# Fitting a minibinder to a DinB-like helical surface

How does a small protein grip a surface where alanines and valines lie among arginines and acids? Nonpolar patches offer something to bury, but covering a nearby charge costs water that a partner may have to replace. That was the problem posed by this bacterial DinB-like domain-containing protein.

The target sequence: MSEAERLIDQFQRAHDGDPWHGSPITAILKGVTARQAAKPPPNGAHSIWELVLHATGWRNEVARRATGAPAQDPEQGDWPEVGDPTPERWKAALAALDASHARLVDVVRGMPDAKLLQPTNDPRNRELGTGVSYYELLHGIVQHDAYHAGQIAILKRVMGL

The starting binder, 63 residues long: MKKYNLSGSSSESYEMADWFIKNFPLYVRKAVEIPEVLELLSKEIGLTPEELKEYVKLYFENN

The two are predicted to dock like this:
Amino acid sequence: MSEAERLIDQFQRAHDGDPWHGSPITAILKGVTARQAAKPPPNGAHSIWELVLHATGWRNEVARRATGAPAQDPEQGDWPEVGDPTPERWKAALAALDASHARLVDVVRGMPDAKLLQPTNDPRNRELGTGVSYYELLHGIVQHDAYHAGQIAILKRVMGL
Amino acid sequence: MKKYNLSGSSSESYEMADWFIKNFPLYVRKAVEIPEVLELLSKEIGLTPEELKEYVKLYFENN
């Protein structure tokens, strides 16, 4: 099994598969309505909808960086605004999250194994000492998903879901 | 520095579209059906959303 295939397995498990550490993000989001997703939690914490937009944006940016592009904030920002919290826009946000998974799968499938060991084109790599490799970047987005999936799961319990 | 320079010609934009179709087929197929994703991808490629959606549909009809 190639490293690309191992990464795709991890992406799939985190998105809609069976991850070792819990439920995949799509299972956690199942049954969450637009109203519930938009509800701001206390003390300035991010809503479920904001966490979904954040995860989508970073998946897309990681996929872009994996092509060799220089690091930047996600195109739509680190924490995009929810806007009008309609059911139609919530459905679109979930579809965009799913498309971001497809983008990660696509970029890794075309990526040579030897490239995974090379540093990304992130200018901060000199400041980090050893540099962030494509391997670290791509496994890092799985960890990022798991981190925010945990936040979503907690918010659901706070809401009695 | 950016690979996707929007100052390129329309010929360069369609070459970029071909590159995305070839290398990101799962993403492109979803993107053309989701307006917010289509807008993001069309900006990266340098086409309007309408131009990109039409091009992708014609591409898959002929391949």
């Amino acid at each position: 099994m190639s490293e690309a295939e191992r990464l795709i397995d991890q992406f799939q498990r985190a998105h809609d598969g069976d991850p070792w550490h819990g439920s995949p993000i799509t299972a956690i989001l199942k049954g969450v309505t637009a109203r519930q997703a938009a509800k701001p939690p206390p003390n300035g914490a991010h809503s479920i909808w904001e966490l979904v937009l954040h995860a989508t944006g970073w998946r897309n940016e990681v996929a872009r960086r994996a092509t060799g592009a220089p690091a930047q904030d996600p195109e739509q920002g680190d924490w995009p605004e929810v806007g009008d919290p309609t059911p139609e826009r919530w459905k679109a946000a979930l579809a965009a999250l799913d498309a971001s998974h497809a983008r990660l799968v696509d970029v890794v499938r075309g990526m040579p194994d030897a490239k995974l060991l090379q540093p990304t084109n992130d200018p901060r790599n000199r400041e980090l000492g050893t540099g962030v490799s494509y391997y670290e970047l791509l496994h890092g987005i799985v960890q990022h998903d798991a981190y925010h999936a945990g936040q979503i799961a907690i918010l659901k319990r706070v809401m009695g879901l | 520095m950016k690979k996707y320079n929007l100052s390129g010609s329309s010929s360069e934009s369609y070459e970029m579209a071909d590159w995305f179709i070839k290398n990101f087929p799962l993403y492109v197929r979803k993107a053309v059906e989701i307006p917010e994703v289509l807008e993001l991808l069309s900006k990266e490629i340098g086409l309007t959303p309408e131009e990109l959606k039409e091009y992708v549909k014609l591409y898959f009809e002929n391949n």

Nothing here was measured in an experiment; all structures and binding effects were computational predictions. Each mutant was made from the current lead, initially the starting binder, and compared with it.

## The loop at binder position 24 and its neighbors

We begin with F24Y+Y27F. The binder's F24 lay against target T67, R103, D106 and V107, while its Y27 covered A99 and R103, hydrogen-bonding to R103 and, through its backbone, to D106. With these swaps, the complex was predicted to form far less readily. The mutant had no reliable placement on the target. Burying a new hydroxyl at 24 or losing one at 27 might have been responsible.

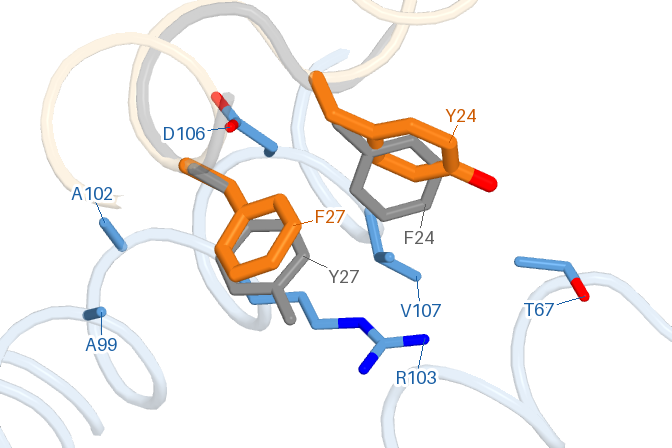
F24Y and Y27F near target T67, A99, R103 and D106, with old side chains gray, new ones orange and target residues blue. Dashes in these pictures mark polar contacts in a single prediction; the description keeps to bonds found in a majority of the models.

In P25I+E44K, the binder's proline had grazed target D106, and its glutamate had formed a salt bridge with R103. This mutant was expected to bind far less avidly than the current lead. Its position was uncertain. Lysine could have repelled R103, and losing proline could have loosened the start of helix 2.

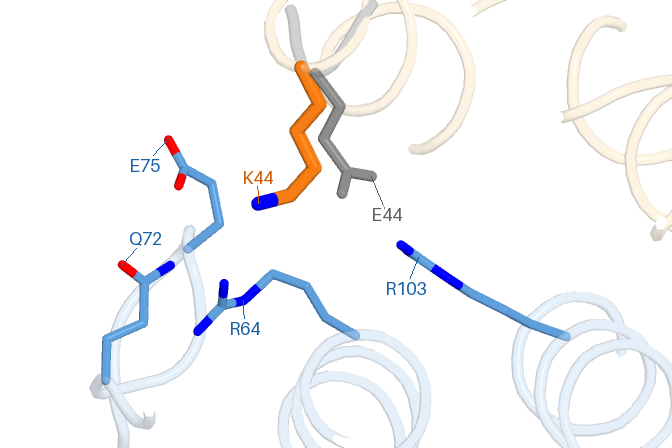
E44K overlaid on the earlier pose, near target E75 and R103.

F20R+F24Y+K30H+E44G changed binder F24 and E44 again, along with F20, which brushed target R103, and K30, which lay across A99 and A102 and paired with D98. What it produced was much weaker predicted binding. No dependable complex emerged, perhaps because the partners of both D98 and R103 were gone.

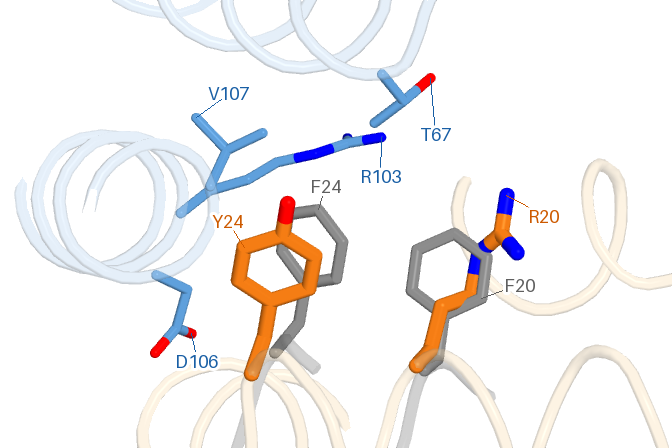
F24Y and F20R overlaid on the earlier pose, near target T67, R103, D106 and V107.

Y4F+F24W altered binder Y4, which had no lasting target contact, and enlarged the ring beside target T67 and V107. In terms of computed binding, it was a large step backward. The binder found no settled position, and the indole may have been too bulky.

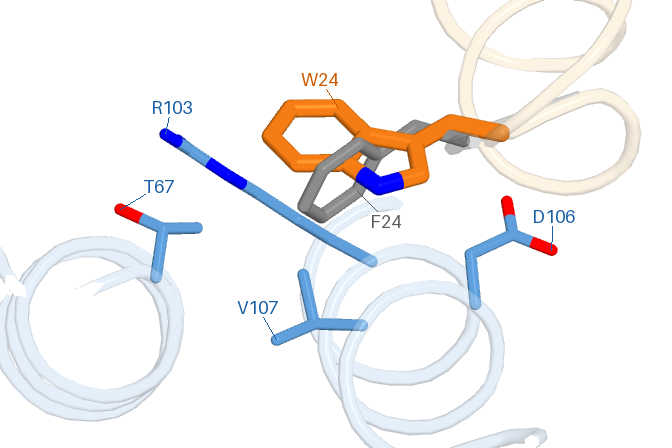
F24W beside target T67, R103, D106 and V107.

F24E+L26I replaced that same ring and the binder's L26, which rested on target V105 and D106 and made a backbone hydrogen bond to D106. The complex was predicted to assemble much less readily. Its geometry was unresolved. Glutamate would have brought negative charge near D106, while isoleucine's branching might have altered the fit.

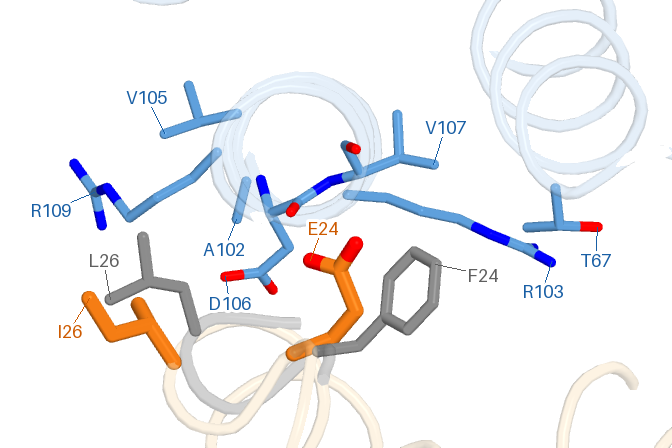
F24E and L26I overlaid on the earlier pose, near target T67, R103, V105 and D106.

Y4Q+F24I+Y27D+V37F changed the noncontacting Y4, both binder rings touching target R103, and V37, which sat against target A96 and A99. The mutant was expected to bind far less avidly. It could not be placed with confidence, plausibly because the aromatic cover over R103 had gone, though crowding at 37 was also possible.

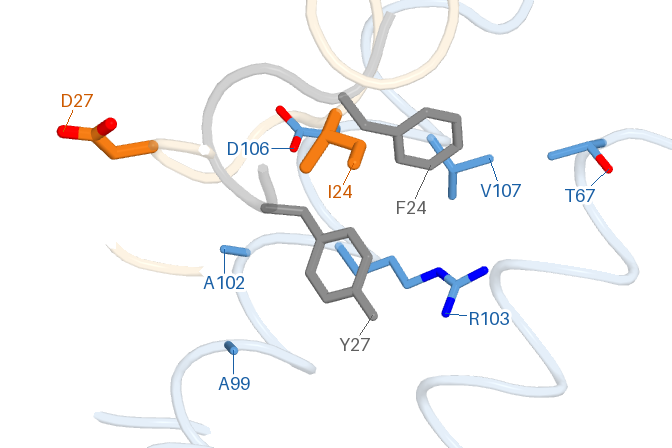
F24I and Y27D overlaid on the earlier pose, near target T67, A99, R103 and D106.

## The binder's N-terminus and flanking contacts

M1A+K2R+L26E+E36M combined swaps at the binder's tip, which had no sustained target contact, with changes to L26, on target V105, and E36, paired with target R89. It produced far weaker modelled binding. No clear arrangement appeared; a lost nonpolar contact and a lost salt bridge were both candidate causes.

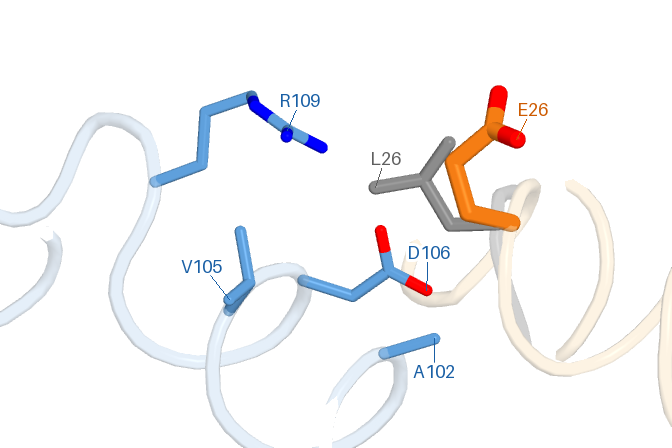
L26E near target A102, V105, D106 and R109.

M1R+K2M+W19A+F20E changed the same tip, plus binder W19, which leaned on target T67, and F20, at the edge of R103. For predicted binding, this was a major setback. The docking was unreliable. Removing adjacent aromatics might have disturbed helix 1 or the binder's own core.

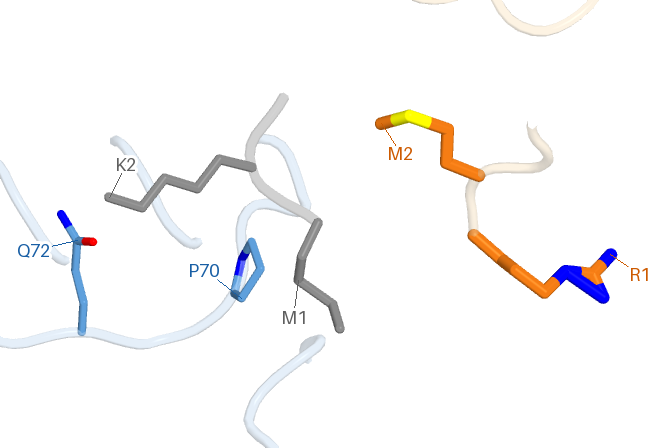
M1R and K2M overlaid on the earlier pose, near target P70 and Q72.

K2R+L26E revisited the binder's noncontacting K2 and the leucine against target V105 and D106. With just this pair, the complex was predicted to form far less readily, again without a trustworthy structure. M1A and E36M were therefore unnecessary for such a loss. Since K2R was conservative, the likelier cause was an acid replacing leucine beside the acidic D106.

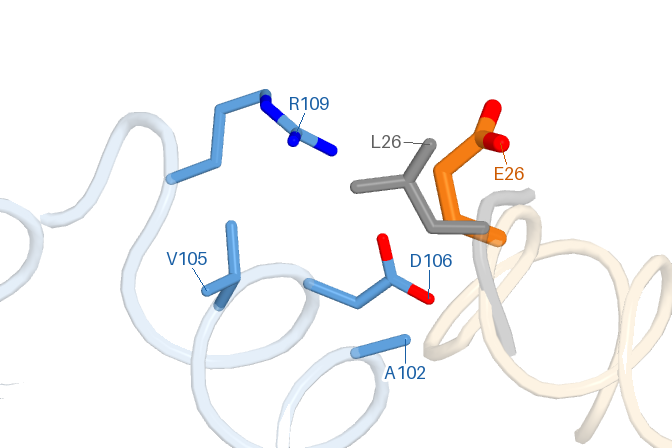
L26E alongside target A102, V105, D106 and R109.

W19Y+F24Y+K30E+V37E altered the binder's rings on target T67, its lysine paired with D98, and its valine on A96 and A99. The mutant was expected to bind much less avidly than the current lead. No convincing binding mode emerged. Glutamates facing D98 and the alanines looked chemically unsuitable, although F24Y was also present.

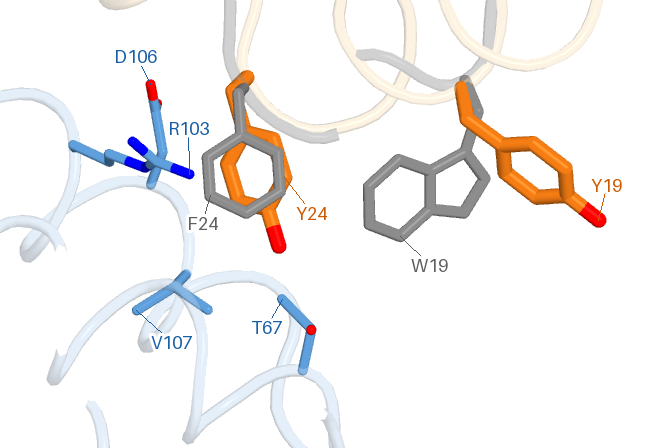
F24Y and W19Y overlaid on the earlier pose, near target T67, R103, D106 and V107.

## The salt bridges of binder helix 3

E36L+E44D changed the binder glutamates paired with target R89 and R103, respectively. The result was far weaker predicted binding. L36 made no persistent contact, and D44 sat near the like-charged target E75. Losing both salt bridges offered a plausible explanation, but their contributions could not be separated.

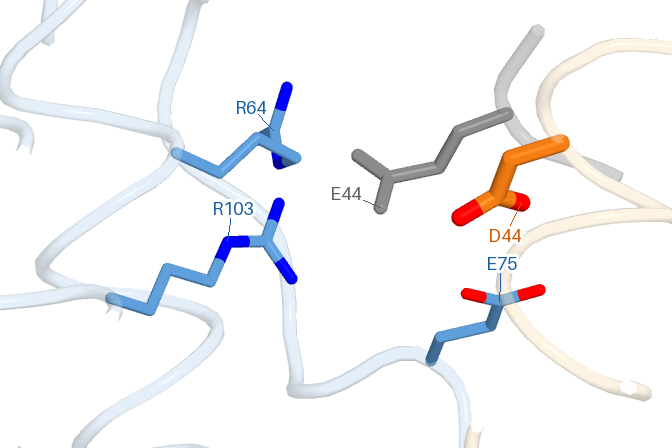
E44D among target R64, E75 and R103.

## Binder helix 1 and the rim around target T67

Y4R+N23Q changed binder Y4, away from the interface, and N23, which only skimmed target D106. In terms of computed binding, it improved on the starting design and became the current lead.

R4 made no regular target contact, but Q23 reached T67. Elsewhere, binder P25 settled against D106 and I34 against A92, while V37 left A99 and E44 lost its salt bridge to R103. Glutamine's extra length may have helped the binder reseat, though neither swap was tested alone.

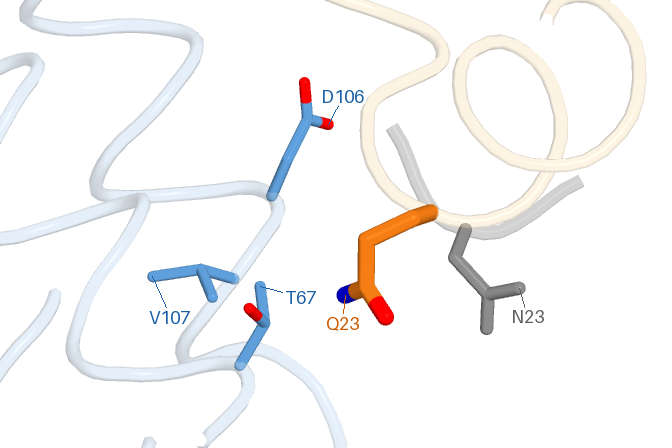
N23Q near target T67, D106 and V107.

M16K+W19E+Y27F+V56A came next. Binder M16 and V56 had no stable target contacts, and W19 touched T67. Y27 still met A99, R103 and D106, but no longer hydrogen-bonded to R103. With these swaps, the complex was predicted to form more readily, and all four were carried forward in the new lead.

F27 preserved the tyrosine's contacts, including the backbone bond to D106. K16, E19 and A56 did not engage the target, and the Q23–T67 and I34–A92 contacts disappeared, so the contacts did not explain the gain. The hydroxyl at 27 appeared dispensable here, which cast more suspicion on F24Y in the first mutant, albeit in a different background.

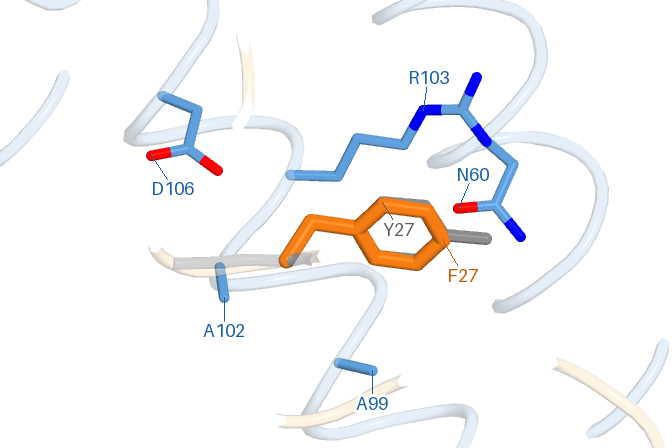
Y27F near target A99, A102, R103 and D106.

Q23N+L40E restored asparagine where binder Q23 lightly touched target D106 and V107, and replaced L40, which by then rested on target Q76. The mutant was expected to bind less avidly than the current lead. E40 stayed against Q76 and added a hydrogen bond, N23 brushed D106, and binder P25 lost its hold on D106. The new bond may not have repaid the cost of partly burying a carboxylate, or the shorter amide may have fitted less well.

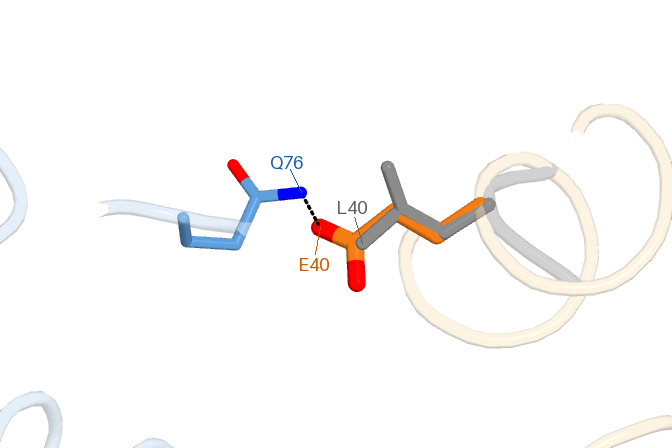
L40E beside target Q76.

## Binder helix 2 and the alanine-rich stretch

F20L+I34L+E36R+V37I changed binder F20, at the fringe of target R103, I34 on A95, E36 paired with R89, and V37 on A96. What it produced was much weaker modelled binding, with no well-defined complex. An arginine facing R89 was the obvious suspect, though the nonpolar swaps could also have spoiled the fit.

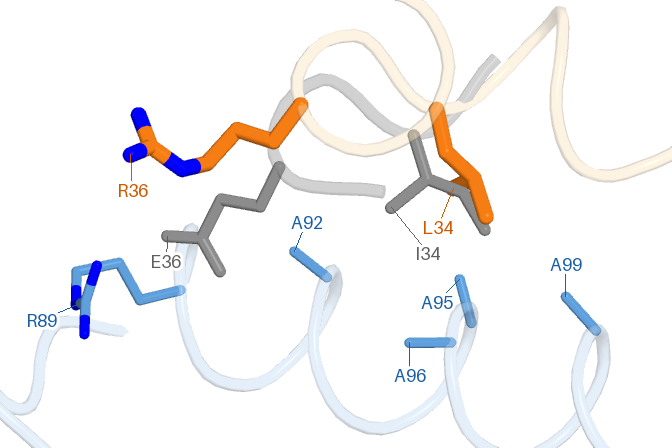
I34L and E36R near target R89, A92, A95 and A96.

E33D+E51Q changed binder glutamates that had no consistent contact with the target. In terms of predicted binding, it was essentially neither a gain nor a loss, and the lead was kept. The new residues also stayed clear of the target, which probably explained the tolerance.

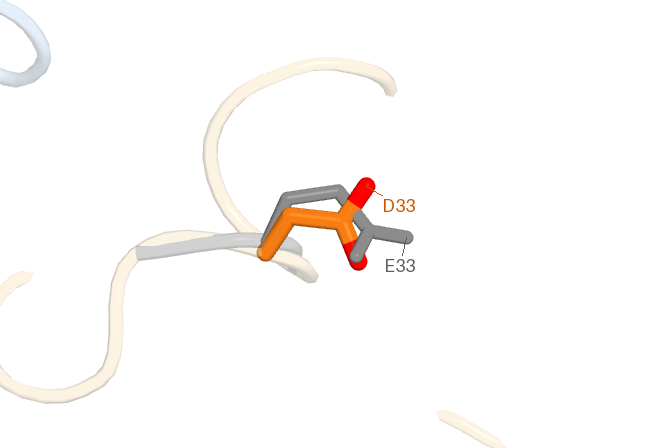
E33D, with no target residue close enough to be drawn.

L26N+F27M replaced the binder's leucine on target A102, V105 and D106 and its phenylalanine on A99 and R103. With this pair, the complex was predicted to form far less readily.

Both backbone bonds to D106 survived. N26 added a hydrogen bond to D106 but gave up A102 and V105, while M27 touched A99, A102 and R103. Binder Q23, F24 and E36 also picked up T67, A63 and A92, respectively. These additions apparently could not replace leucine's nonpolar cover, the rigid ring, or both.

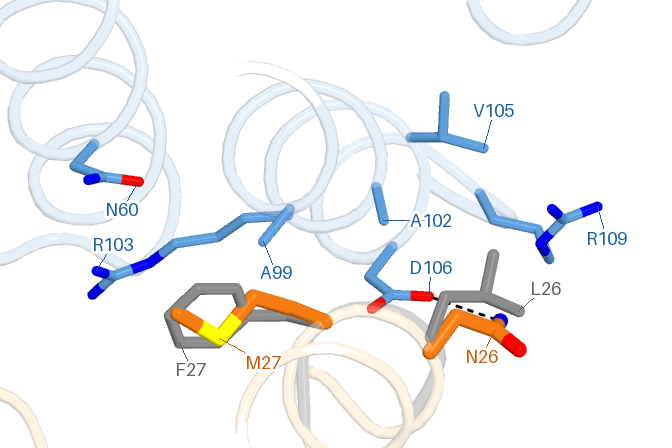
L26N and F27M near target A99, A102, R103, V105 and D106.

## What this surface asked of a binder

The best design overall carried Y4R+M16K+W19E+N23Q+Y27F+V56A. It had a confidently modelled interface and was predicted to bind far better than the start.

Its sequence: MKKRNLSGSSSESYEKADEFIKQFPLFVRKAVEIPEVLELLSKEIGLTPEELKEYAKLYFENN

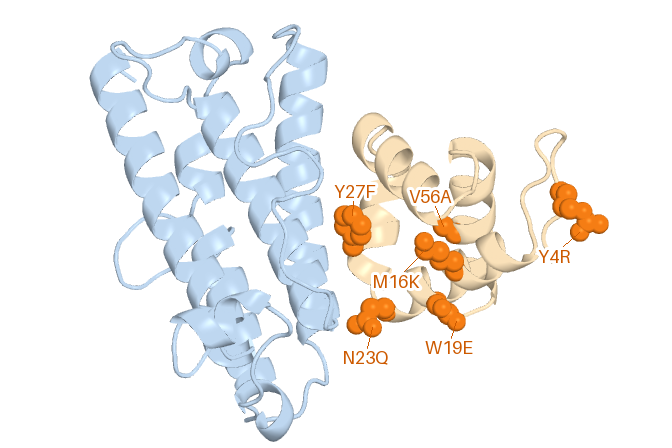
The final complex, with the target pale blue, the binder pale orange and side chains that differ from the start as orange spheres.

The predictions favored a nonpolar center: binder F24 against target T67, R103 and V107, L26 over A102 and V105, and F27 across A99 and R103. Binder P25 touched D106, and the backbone at 26 and 27 hydrogen-bonded to it. Farther along, the favored design kept aliphatic I34, V37 and L40 against target A95, A96 and Q76.

At the edges, the predictions favored a positive residue at binder 30 for target D98 and a negative one at 36 for R89. E44's role was less clear, since it ended up near the like-charged E75, without its original salt bridge.

Because swaps always came in groups, the cautions remained inferences: avoid replacing phenylalanine at 24, putting polar side chains at 26, reversing the charges at 30 and 36, or trading nonpolar cover for an extra hydrogen bond.